Scientist: Which surface of the target does this antibody Fv cover?

Colleague: Mainly a strand and tail at the C-terminus of a Lactococcus FeS cluster biogenesis domain-containing protein, plus neighbouring charged and hydrophobic patches. All structures and binding outcomes here are computed, and none has been measured.

Scientist: The target sequence is: MKITFDDKILAKVADFSDADLVLDFDNTIGENGRPVEGCSIGTNYRLIAINKGTVPESFDTVIDSNFAPLHFKKYGQMFLTKDMTLSEDSVRRVQLKESGEVIDSNVQILDYRQV

The starting design, numbered sequentially along each chain, is: VH: QVQLVQSGAEVKKPGSSVKVSCKASGGTLSDKVISWVRQAPGQGLEWMGWILIEFNVKNYAQKFQGRVIITADESSNTAYMELNSLKSEDTAVYYCAKLPDAFRYDDDDDDDDDEEIWGQGTMVTVSS VL: DIVLTQTPLSLPVSLGDQASISCRSSQSLLRSNGNNYLHWYLQKPGQSPKLLIYKASNRYSGVPDRFSGSGSGTDFTLKISRVEAEDLGVYFCSQNYGPQTYTFGAGTKLELK

Predicted complex (target, then binder):
């Protein structure tokens, strides 16, 4: 299982070289933190930078990438497969895709590093 | 729609501690970065620290390291700031706030996730 | 620590004047994502601060278009094209470039002559 960052994403996250990266799956968060209703698969993945060595134990799986290892909850694998791409679309939204199919059209990138 | 409501004013003696509460309503606290900011009378704003409950991460300003404890209780949707070893210089209004998207790196100039919210402030007076 | 220096500390104006407030940072606030992590707030007496401008140049929701922010790196400016009575108060710049800290400028008091 691997996620390939395109050149735009690599440039965007270049500051995170001194961080651990987490890919977090949250099936209850929609716009403004409100639950997504119905049988929708409109779940949002978040790419999160935190201090090295501070990854919570619940992130027990690692996904390879062309930037850094991504810590992940094995439970959140419902739509993740073998080879994925993280890319920026023409309106500058961050998308997670597999074989051209969009898994998440609005991936957030968050910097939660500590002093 | 989210509101932050803080506990009432307090008068404290030097050497004691204060714990200010910040309750969120109209939304959840756990997915937000909540900062504490103080303002002494007639002076500027001073950031004290932040908490993100979801990842159990905290940052404290260097000036307050060792004296400030920021916590939260997810079940009551409430954040807390405790300041120990109070001095007269700690007399200030203490605010909790969700500050603008300081942590977003994706390019989103008009994202509704950039809500900015301040509590009403809590006056803490330290006098002998 | 990143130090923000505001000038002037006091700015007397007449209503209808243009006002300009400067904020200089001790280091660049421009990150690899292309954003400057510099924000502007207005605080009126007895009130909490209110966000005006985020990421150097973006007006927050509900902020009139007479407010504009500019600058990049270390030098930033807030302008008010025509000062109204409701604009009087203390203006702060703030930064959160480093993931670890926020800091504020000392403030600029916008007041009537």
């Amino acid at each position: 299982m691997k996620i390939t960052f395109d050149d735009k994403i690599l440039a965007k996250v270049a500051d995170f070289s001194d961080a651990d990266l987490v890919l977090d799956f949250d099936n209850t968060i929609g716009e403004n933190g409100r639950p997504v209703e119905g049988c929708s698969i409109g779940t949002n993945y978040r790419l999160i930078a935190i201090n090295k060595g501070t990854v919570p134990e619940s992130f027990d799986t690692v996904i390879d990438s062309n930037f850094a290892p991504l810590h992940f909850k094995k439970y959140g694998q419902m739509f993740l497969t073998k080879d994925m791409t993280l890319s920026e679309d023409s309106v500058r939204r961050v998308q997670l895709k597999e074989s051209g199919e969009v898994i998440d059209s609005n991936v957030q990138i968050l910097d939660y590093r500590q002093v | 729609q989210v509101q932050l409501v803080q506990s009432g004013a307090e008068v404290k003696k030097p050497g004691s501690s204060v714990k200010v509460s910040c309750k969120a309503s109209g939304g959840t606290l756990s997915d937000k970065v909540i900062s504490w900011v103080r303002q002494a009378p007639g002076q500027g704003l001073e950031w004290m620290g932040w908490i993100l409950i979801e990842f159990n991460v905290k940052n404290y300003a260097q000036k307050f390291q060792g004296r400030v404890i920021i916590t939260a209780d997810e079940s009551s949707n409430t954040a807390y700031m405790e300041l120990n070893s109070l001095k007269s210089e700690d007399t200030a209004v203490y605010y909790c706030a969700k500050l603008p998207d300081a942590f977003r790196y994706d390019d989103d100039d008009d994202d509704d996730d950039d809500e900015e919210i301040w509590g009403q402030g809590t006056m803490v007076t330290v006098s002998s | 620590d990143i130090v923000l220096t505001q000038t002037p500390l006091s700015l007397p104006v007449s209503l209808g004047d243009q006002a300009s407030i400067s904020c200089r940072s001790s280091q660049s606030l421009l990150r690899s994502n292309g954003n400057n992590y510099l924000h502007w707030y207005l605080q009126k007496p007895g009130q909490s601060p209110k966000l005006l401008i985020y990421k150097a140049s973006n007006r927050y929701s509900g902020v009139p278009d007479r407010f504009s922010g500019s600058g990049s790196g270390t030098d930033f400016t807030l302008k008010i094209s025509r000062v109204e009575a409701e604009d009087l108060g203390v203006y702060f710049c703030s930064q959160n470039y480093g993931p670890q800290t926020y800091t504020f400028g000392a403030g600029t008091k916008l007041e009537l002559k």

Are heavy-chain Asp31 to Ile and Phe55 to Tyr good or bad for binding?

Colleague: Bad, by prediction. The aspartate has no steady contact, while the phenylalanine rests on target Val22, Ile48, Pro56 and Phe59. The variant cannot be placed reliably, so the cause is unclear.

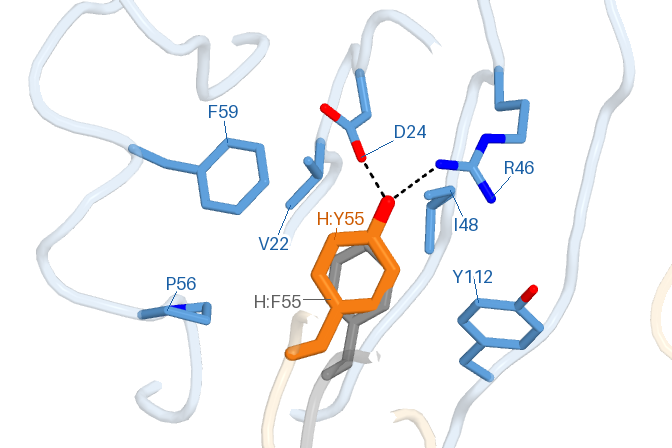
Heavy-chain Phe55 to Tyr near target Val22, Ile48 and Phe59, with the old side chain gray, the new orange and target residues blue. Only one of the repeated predictions is pictured each time, with dashes for its possible hydrogen bonds; some don't hold up in repeat predictions, and the text doesn't count them.

Scientist: Is light-chain Gln100 to Phe likely to harm binding?

Colleague: Yes, likely harmful. The glutamine lies against target Val115. A bulky ring may not suit that spot, though no dependable pose emerges to check.

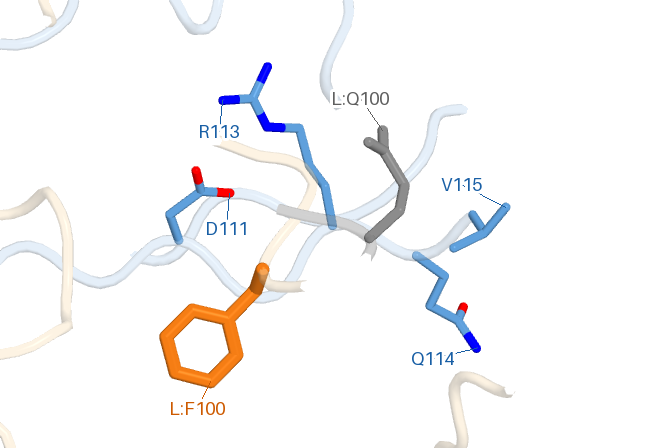
Light-chain Gln100 to Phe, overlaid on the earlier pose, near target Gln114 and Val115.

Scientist: Gain, loss or no change from heavy-chain Phe55 to Lys with light-chain Arg31 to Tyr?

Colleague: A predicted loss, with an uncertain pose. Lysine puts charge where a ring meets hydrophobic residues, and tyrosine cannot replace the arginine's salt bridges to target Asp15 and Asp111. Either could matter.

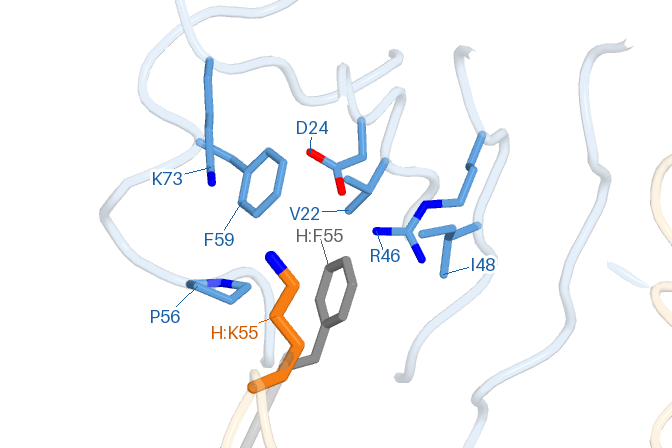
Heavy-chain Phe55 to Lys, overlaid on the earlier pose, near target Val22, Ile48 and Phe59.

Scientist: How does heavy-chain Leu52 to Ile fare?

Colleague: Better in the model, so it becomes the working design. Both side chains touch target Tyr112, but the pose shifts: heavy-chain Glu54 gains a salt bridge to target Lys73, while heavy-chain Asn59 loses some hold on the tail. Branching nearer the backbone may reseat the loop.

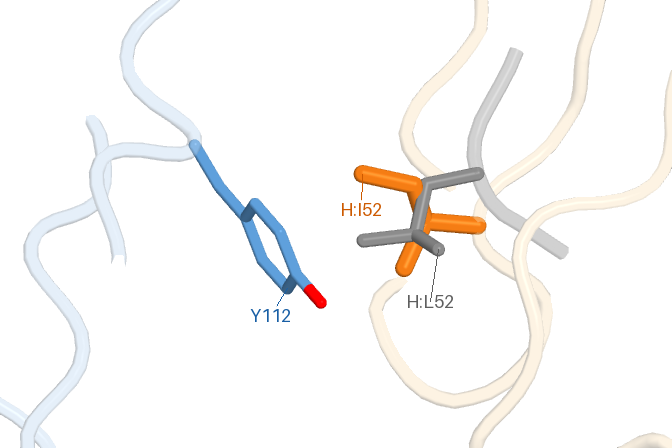
Heavy-chain Leu52 to Ile beside target Tyr112.

Scientist: Would heavy-chain Trp50 to Gln with Lys58 to Leu leave binding unaffected?

Colleague: Essentially, the prediction says, and neither is kept. Both original residues only graze target Gln114. The glutamine makes no steady contact, and the leucine's backbone hydrogen-bonds to that target residue.

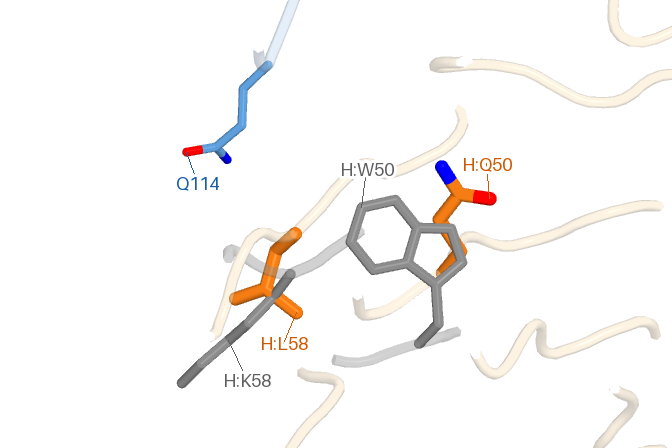
Heavy-chain Lys58 to Leu and Trp50 to Gln near target Gln114.

Scientist: Do heavy-chain Ile52 to Thr and Arg104 to Pro bind less well than the working design?

Colleague: Far less well, as modelled, with no trustworthy pose. The isoleucine meets target Tyr112, and the arginine target Gln108 and Leu110. The arginine's neighbours pair backbone to backbone with the target strand, an arrangement proline might distort.

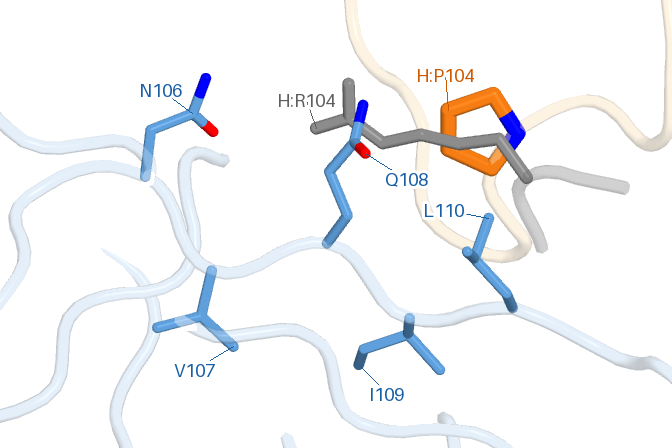
Heavy-chain Arg104 to Pro near target Gln108 and Leu110.

Scientist: Good or bad: heavy-chain Ile52 to Leu with Asp108 to Tyr?

Colleague: Computed to be bad. Leucine still touches target Tyr112, and tyrosine leans on target Arg93, which the aspartate only brushed. The pose shifts and the bridge to target Lys73 disappears. Undoing the earlier gain or removing an acid near arginines could explain it.

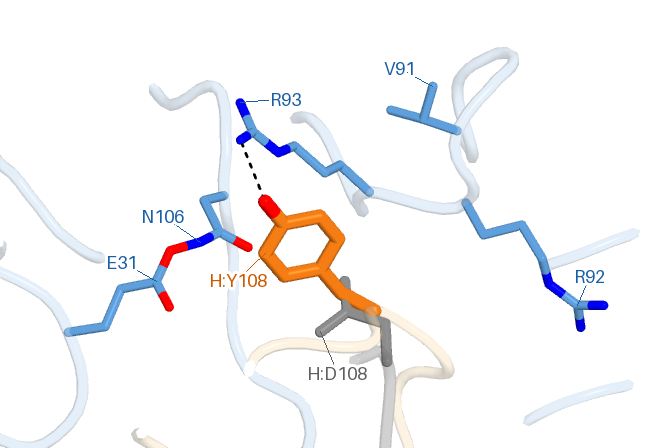
Heavy-chain Asp108 to Tyr near target Arg92 and Arg93.

Scientist: Are heavy-chain Lys58 to Ile and Asp106 to Asn likely to be harmful?

Colleague: No, likely beneficial, and both carry forward. The isoleucine's backbone hydrogen-bonds to target Gln114. Where the aspartate merely touched target Ile109, asparagine hydrogen-bonds to the backbone of target Val107 and Ile109. An amide can donate as well as accept, which plausibly suits a strand edge, although this step cannot divide the credit.

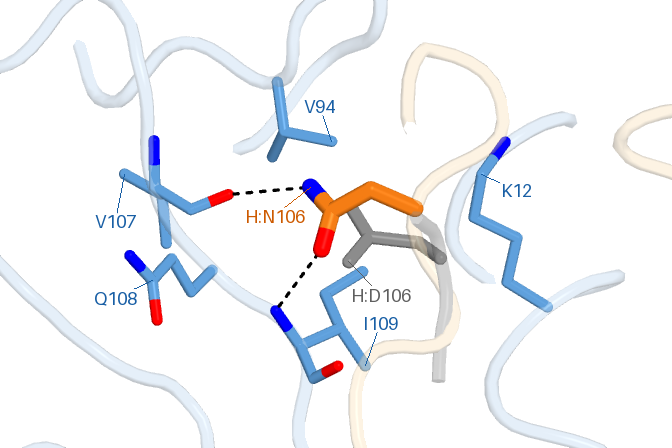
Heavy-chain Asp106 to Asn beside target Val107 and Ile109.

Scientist: Gain or loss from heavy-chain Glu54 to Asp with Arg104 to Leu?

Colleague: A large predicted loss. The shorter acid keeps the salt bridge to target Arg46, and leucine settles against target Gln108 and Leu110, which the arginine now only skims. Hydrogen bonds to target Asp111 vanish elsewhere, but the contacts hardly explain so large a drop.

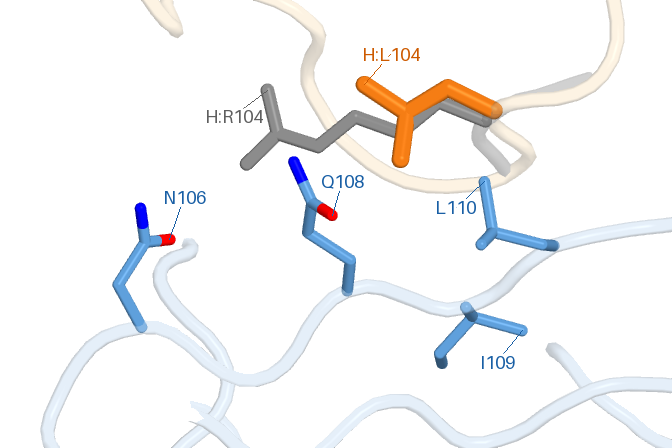
Heavy-chain Arg104 to Leu near target Gln108 and Leu110.

Scientist: How do heavy-chain Asn59 to Gln and Arg104 to Asn compare with the working design?

Colleague: They are predicted to fare worse. The longer glutamine keeps the hydrogen bond to target Val115's backbone but loses the one to target Arg113's, so reach may matter. The new asparagine touches only target Leu110 and could share the blame.

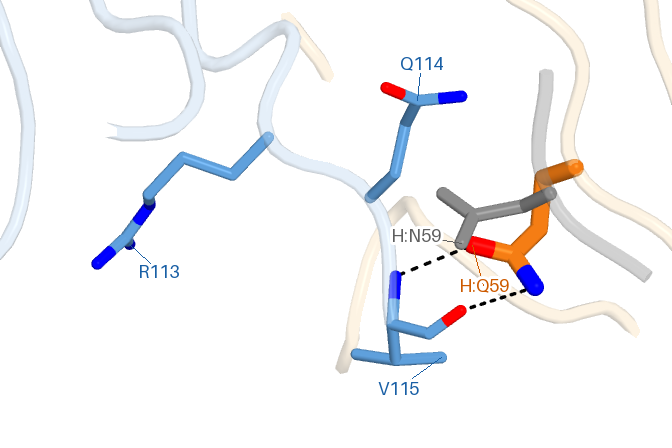
Heavy-chain Asn59 to Gln beside target Arg113, Gln114 and Val115.

Scientist: Is binding unaffected by heavy-chain Phe103 to Lys with Tyr105 to Glu?

Colleague: No, it is expected to drop sharply, and the pose is unresolved. The phenylalanine covers target Tyr112, and the tyrosine target Phe16, Ile109 and Asp111. Charges probably suit these largely hydrophobic sites poorly.

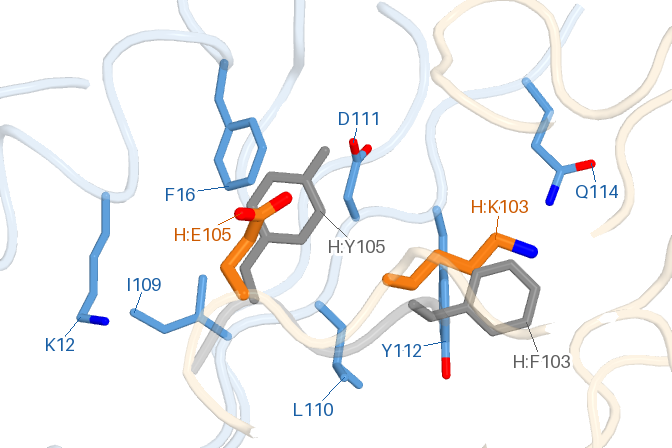
Heavy-chain Tyr105 to Glu and Phe103 to Lys near target Phe16, Ile109 and Tyr112.

Scientist: Does the variant with heavy-chain Phe103 to Asp and Asp108 to Arg bind less well?

Colleague: Much less well in the prediction, again without a credible placement. On the earlier pose, the new acid would sit by target Asp111 and the new arginine by target Arg92 and Arg93, so repulsion is possible at both.

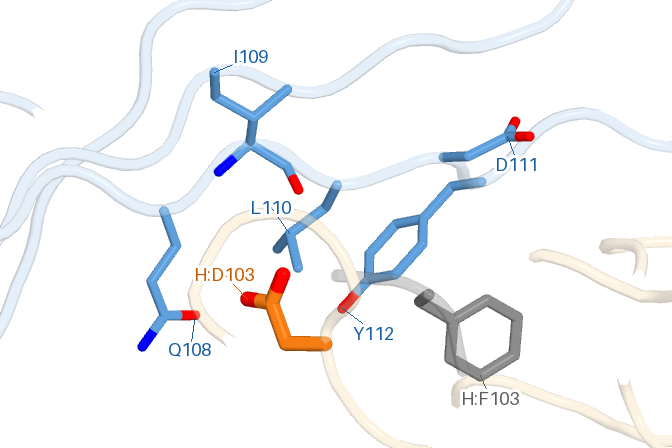
Heavy-chain Phe103 to Asp, overlaid on the earlier pose, near target Asp111 and Tyr112.

Scientist: Good or bad: heavy-chain Glu54 to Gln with Phe55 to Tyr?

Colleague: Neither, as computed, so the working design stays. Glutamine gives up the bridge to target Arg46 but escapes the like charges of target Asp24 and Asp26. Tyrosine keeps much of the ring's packing and hydrogen-bonds to target Asp24 and Arg46. Unlike in the first step, it is tolerated in this company.

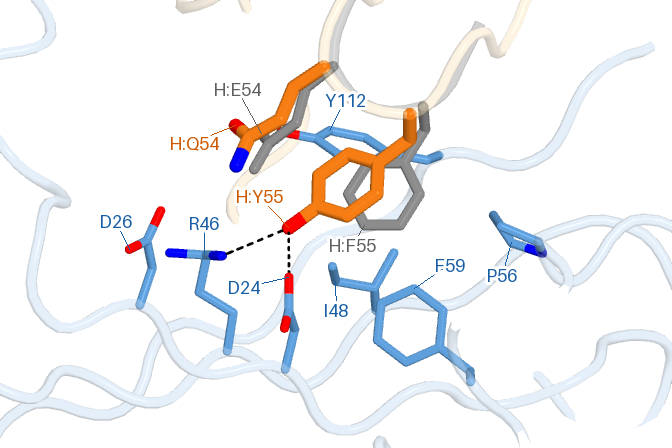
Heavy-chain Phe55 to Tyr and Glu54 to Gln near target Asp24, Asp26 and Arg46.

Scientist: Is heavy-chain Phe103 to Met with light-chain Gly98 to His likely to hurt?

Colleague: No, it likely helps, and both join the working design. Methionine preserves the backbone bond to target Asp111 and the contact with target Tyr112, and also nestles against that aspartate. A flexible nonpolar chain may fit more closely. Like the glycine, the histidine has no steady contact, but it cannot be ruled out as a contributor.

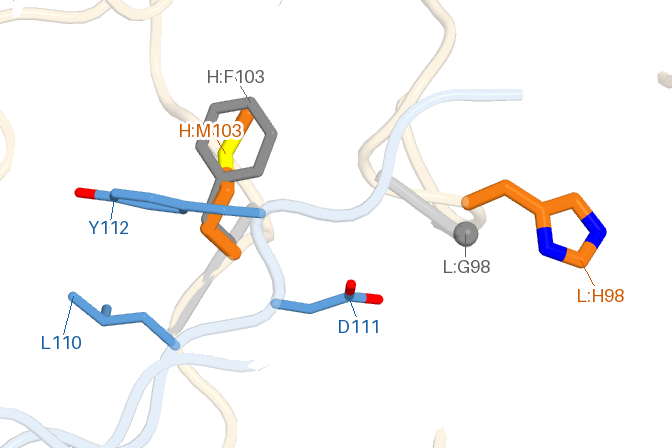
Heavy-chain Phe103 to Met and light-chain Gly98 to His, with target Asp111 and Tyr112.

Scientist: Gain, loss or no change from heavy-chain Ile52 to Thr with Glu54 to Lys?

Colleague: A modelled loss. Threonine still touches target Tyr112. Lysine bridges to target Asp24 instead of Arg46, but now faces the positive charges of target Arg46 and Lys73, perhaps a poor trade.

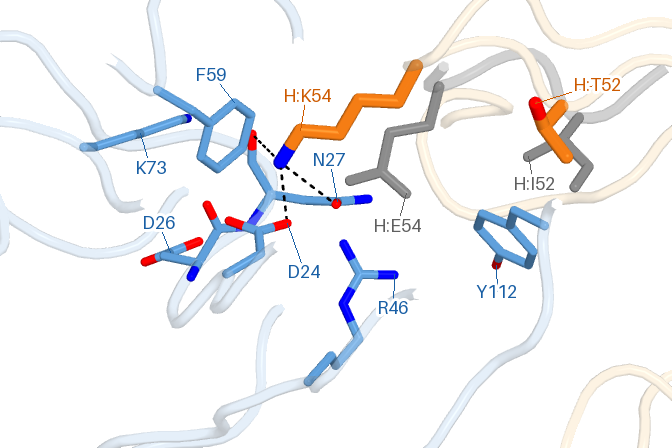
Heavy-chain Glu54 to Lys and Ile52 to Thr near target Asp24, Arg46, Lys73 and Tyr112.

Scientist: How do heavy-chain Ile52 to Gly and Tyr105 to His fare?

Colleague: Better, by prediction, and both are kept. Histidine retains the backbone pairing with target Ile109 and the packing on target Phe16, while trading a hydrogen bond to target Asp111 for one to target Lys12's backbone. Glycine gives up target Tyr112, and the pose shifts: heavy-chain Trp50 and Val57 reach target Glu31, and heavy-chain Phe55 moves to target Val36. Removing the side chain may permit this, but neither substitution is isolated.

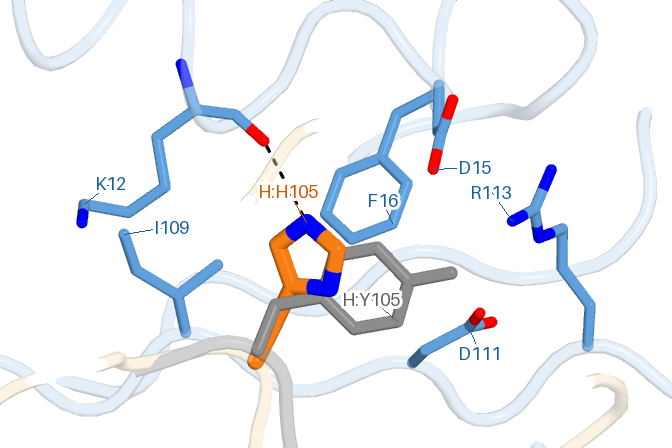
Heavy-chain Tyr105 to His near target Lys12, Phe16 and Ile109.

Scientist: Which design is best overall?

Colleague: That one, predicted to bind far better than the start, with a confidently modelled interface. It carries heavy-chain Gly52, Ile58, Met103, His105 and Asn106, plus light-chain His98: VH: QVQLVQSGAEVKKPGSSVKVSCKASGGTLSDKVISWVRQAPGQGLEWMGWIGIEFNVINYAQKFQGRVIITADESSNTAYMELNSLKSEDTAVYYCAKLPDAMRHNDDDDDDDDEEIWGQGTMVTVSS VL: DIVLTQTPLSLPVSLGDQASISCRSSQSLLRSNGNNYLHWYLQKPGQSPKLLIYKASNRYSGVPDRFSGSGSGTDFTLKISRVEAEDLGVYFCSQNYHPQTYTFGAGTKLELK

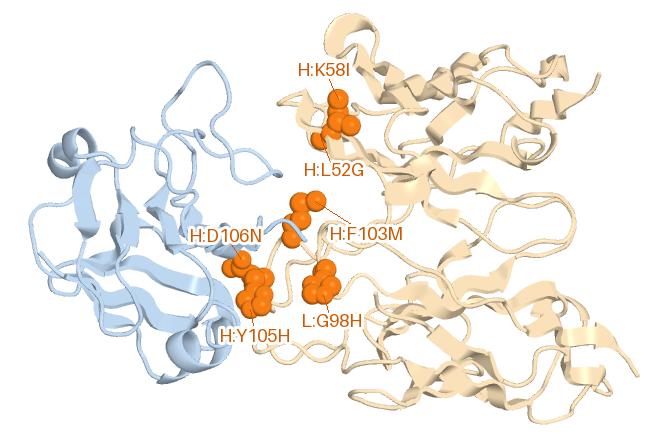
The final complex, with the target pale blue, the binder pale orange and side chains that differ from the start as orange spheres.

Scientist: So what does this target want from a binder?

Colleague: The predictions favor a heavy-chain CDR3 paired with the target strand at Ile109 and Asp111. That means a nonpolar side chain at heavy-chain 103, arginine at 104, a hydrogen-bonding ring at 105 and an amide at 106, followed by aspartates facing target Lys12, Arg92 and Arg93. Light-chain Arg31 bridges target Asp15 and Asp111, and heavy-chain 55 keeps an aromatic ring. Heavy-chain 52 depends on context, with glycine suiting the final pose.

They disfavor phenylalanine at light-chain 100. With less certainty, since these substitutions come in pairs, they also disfavor charges at heavy-chain 55, 103 and 105, and replacing heavy-chain Arg104 or Asp108.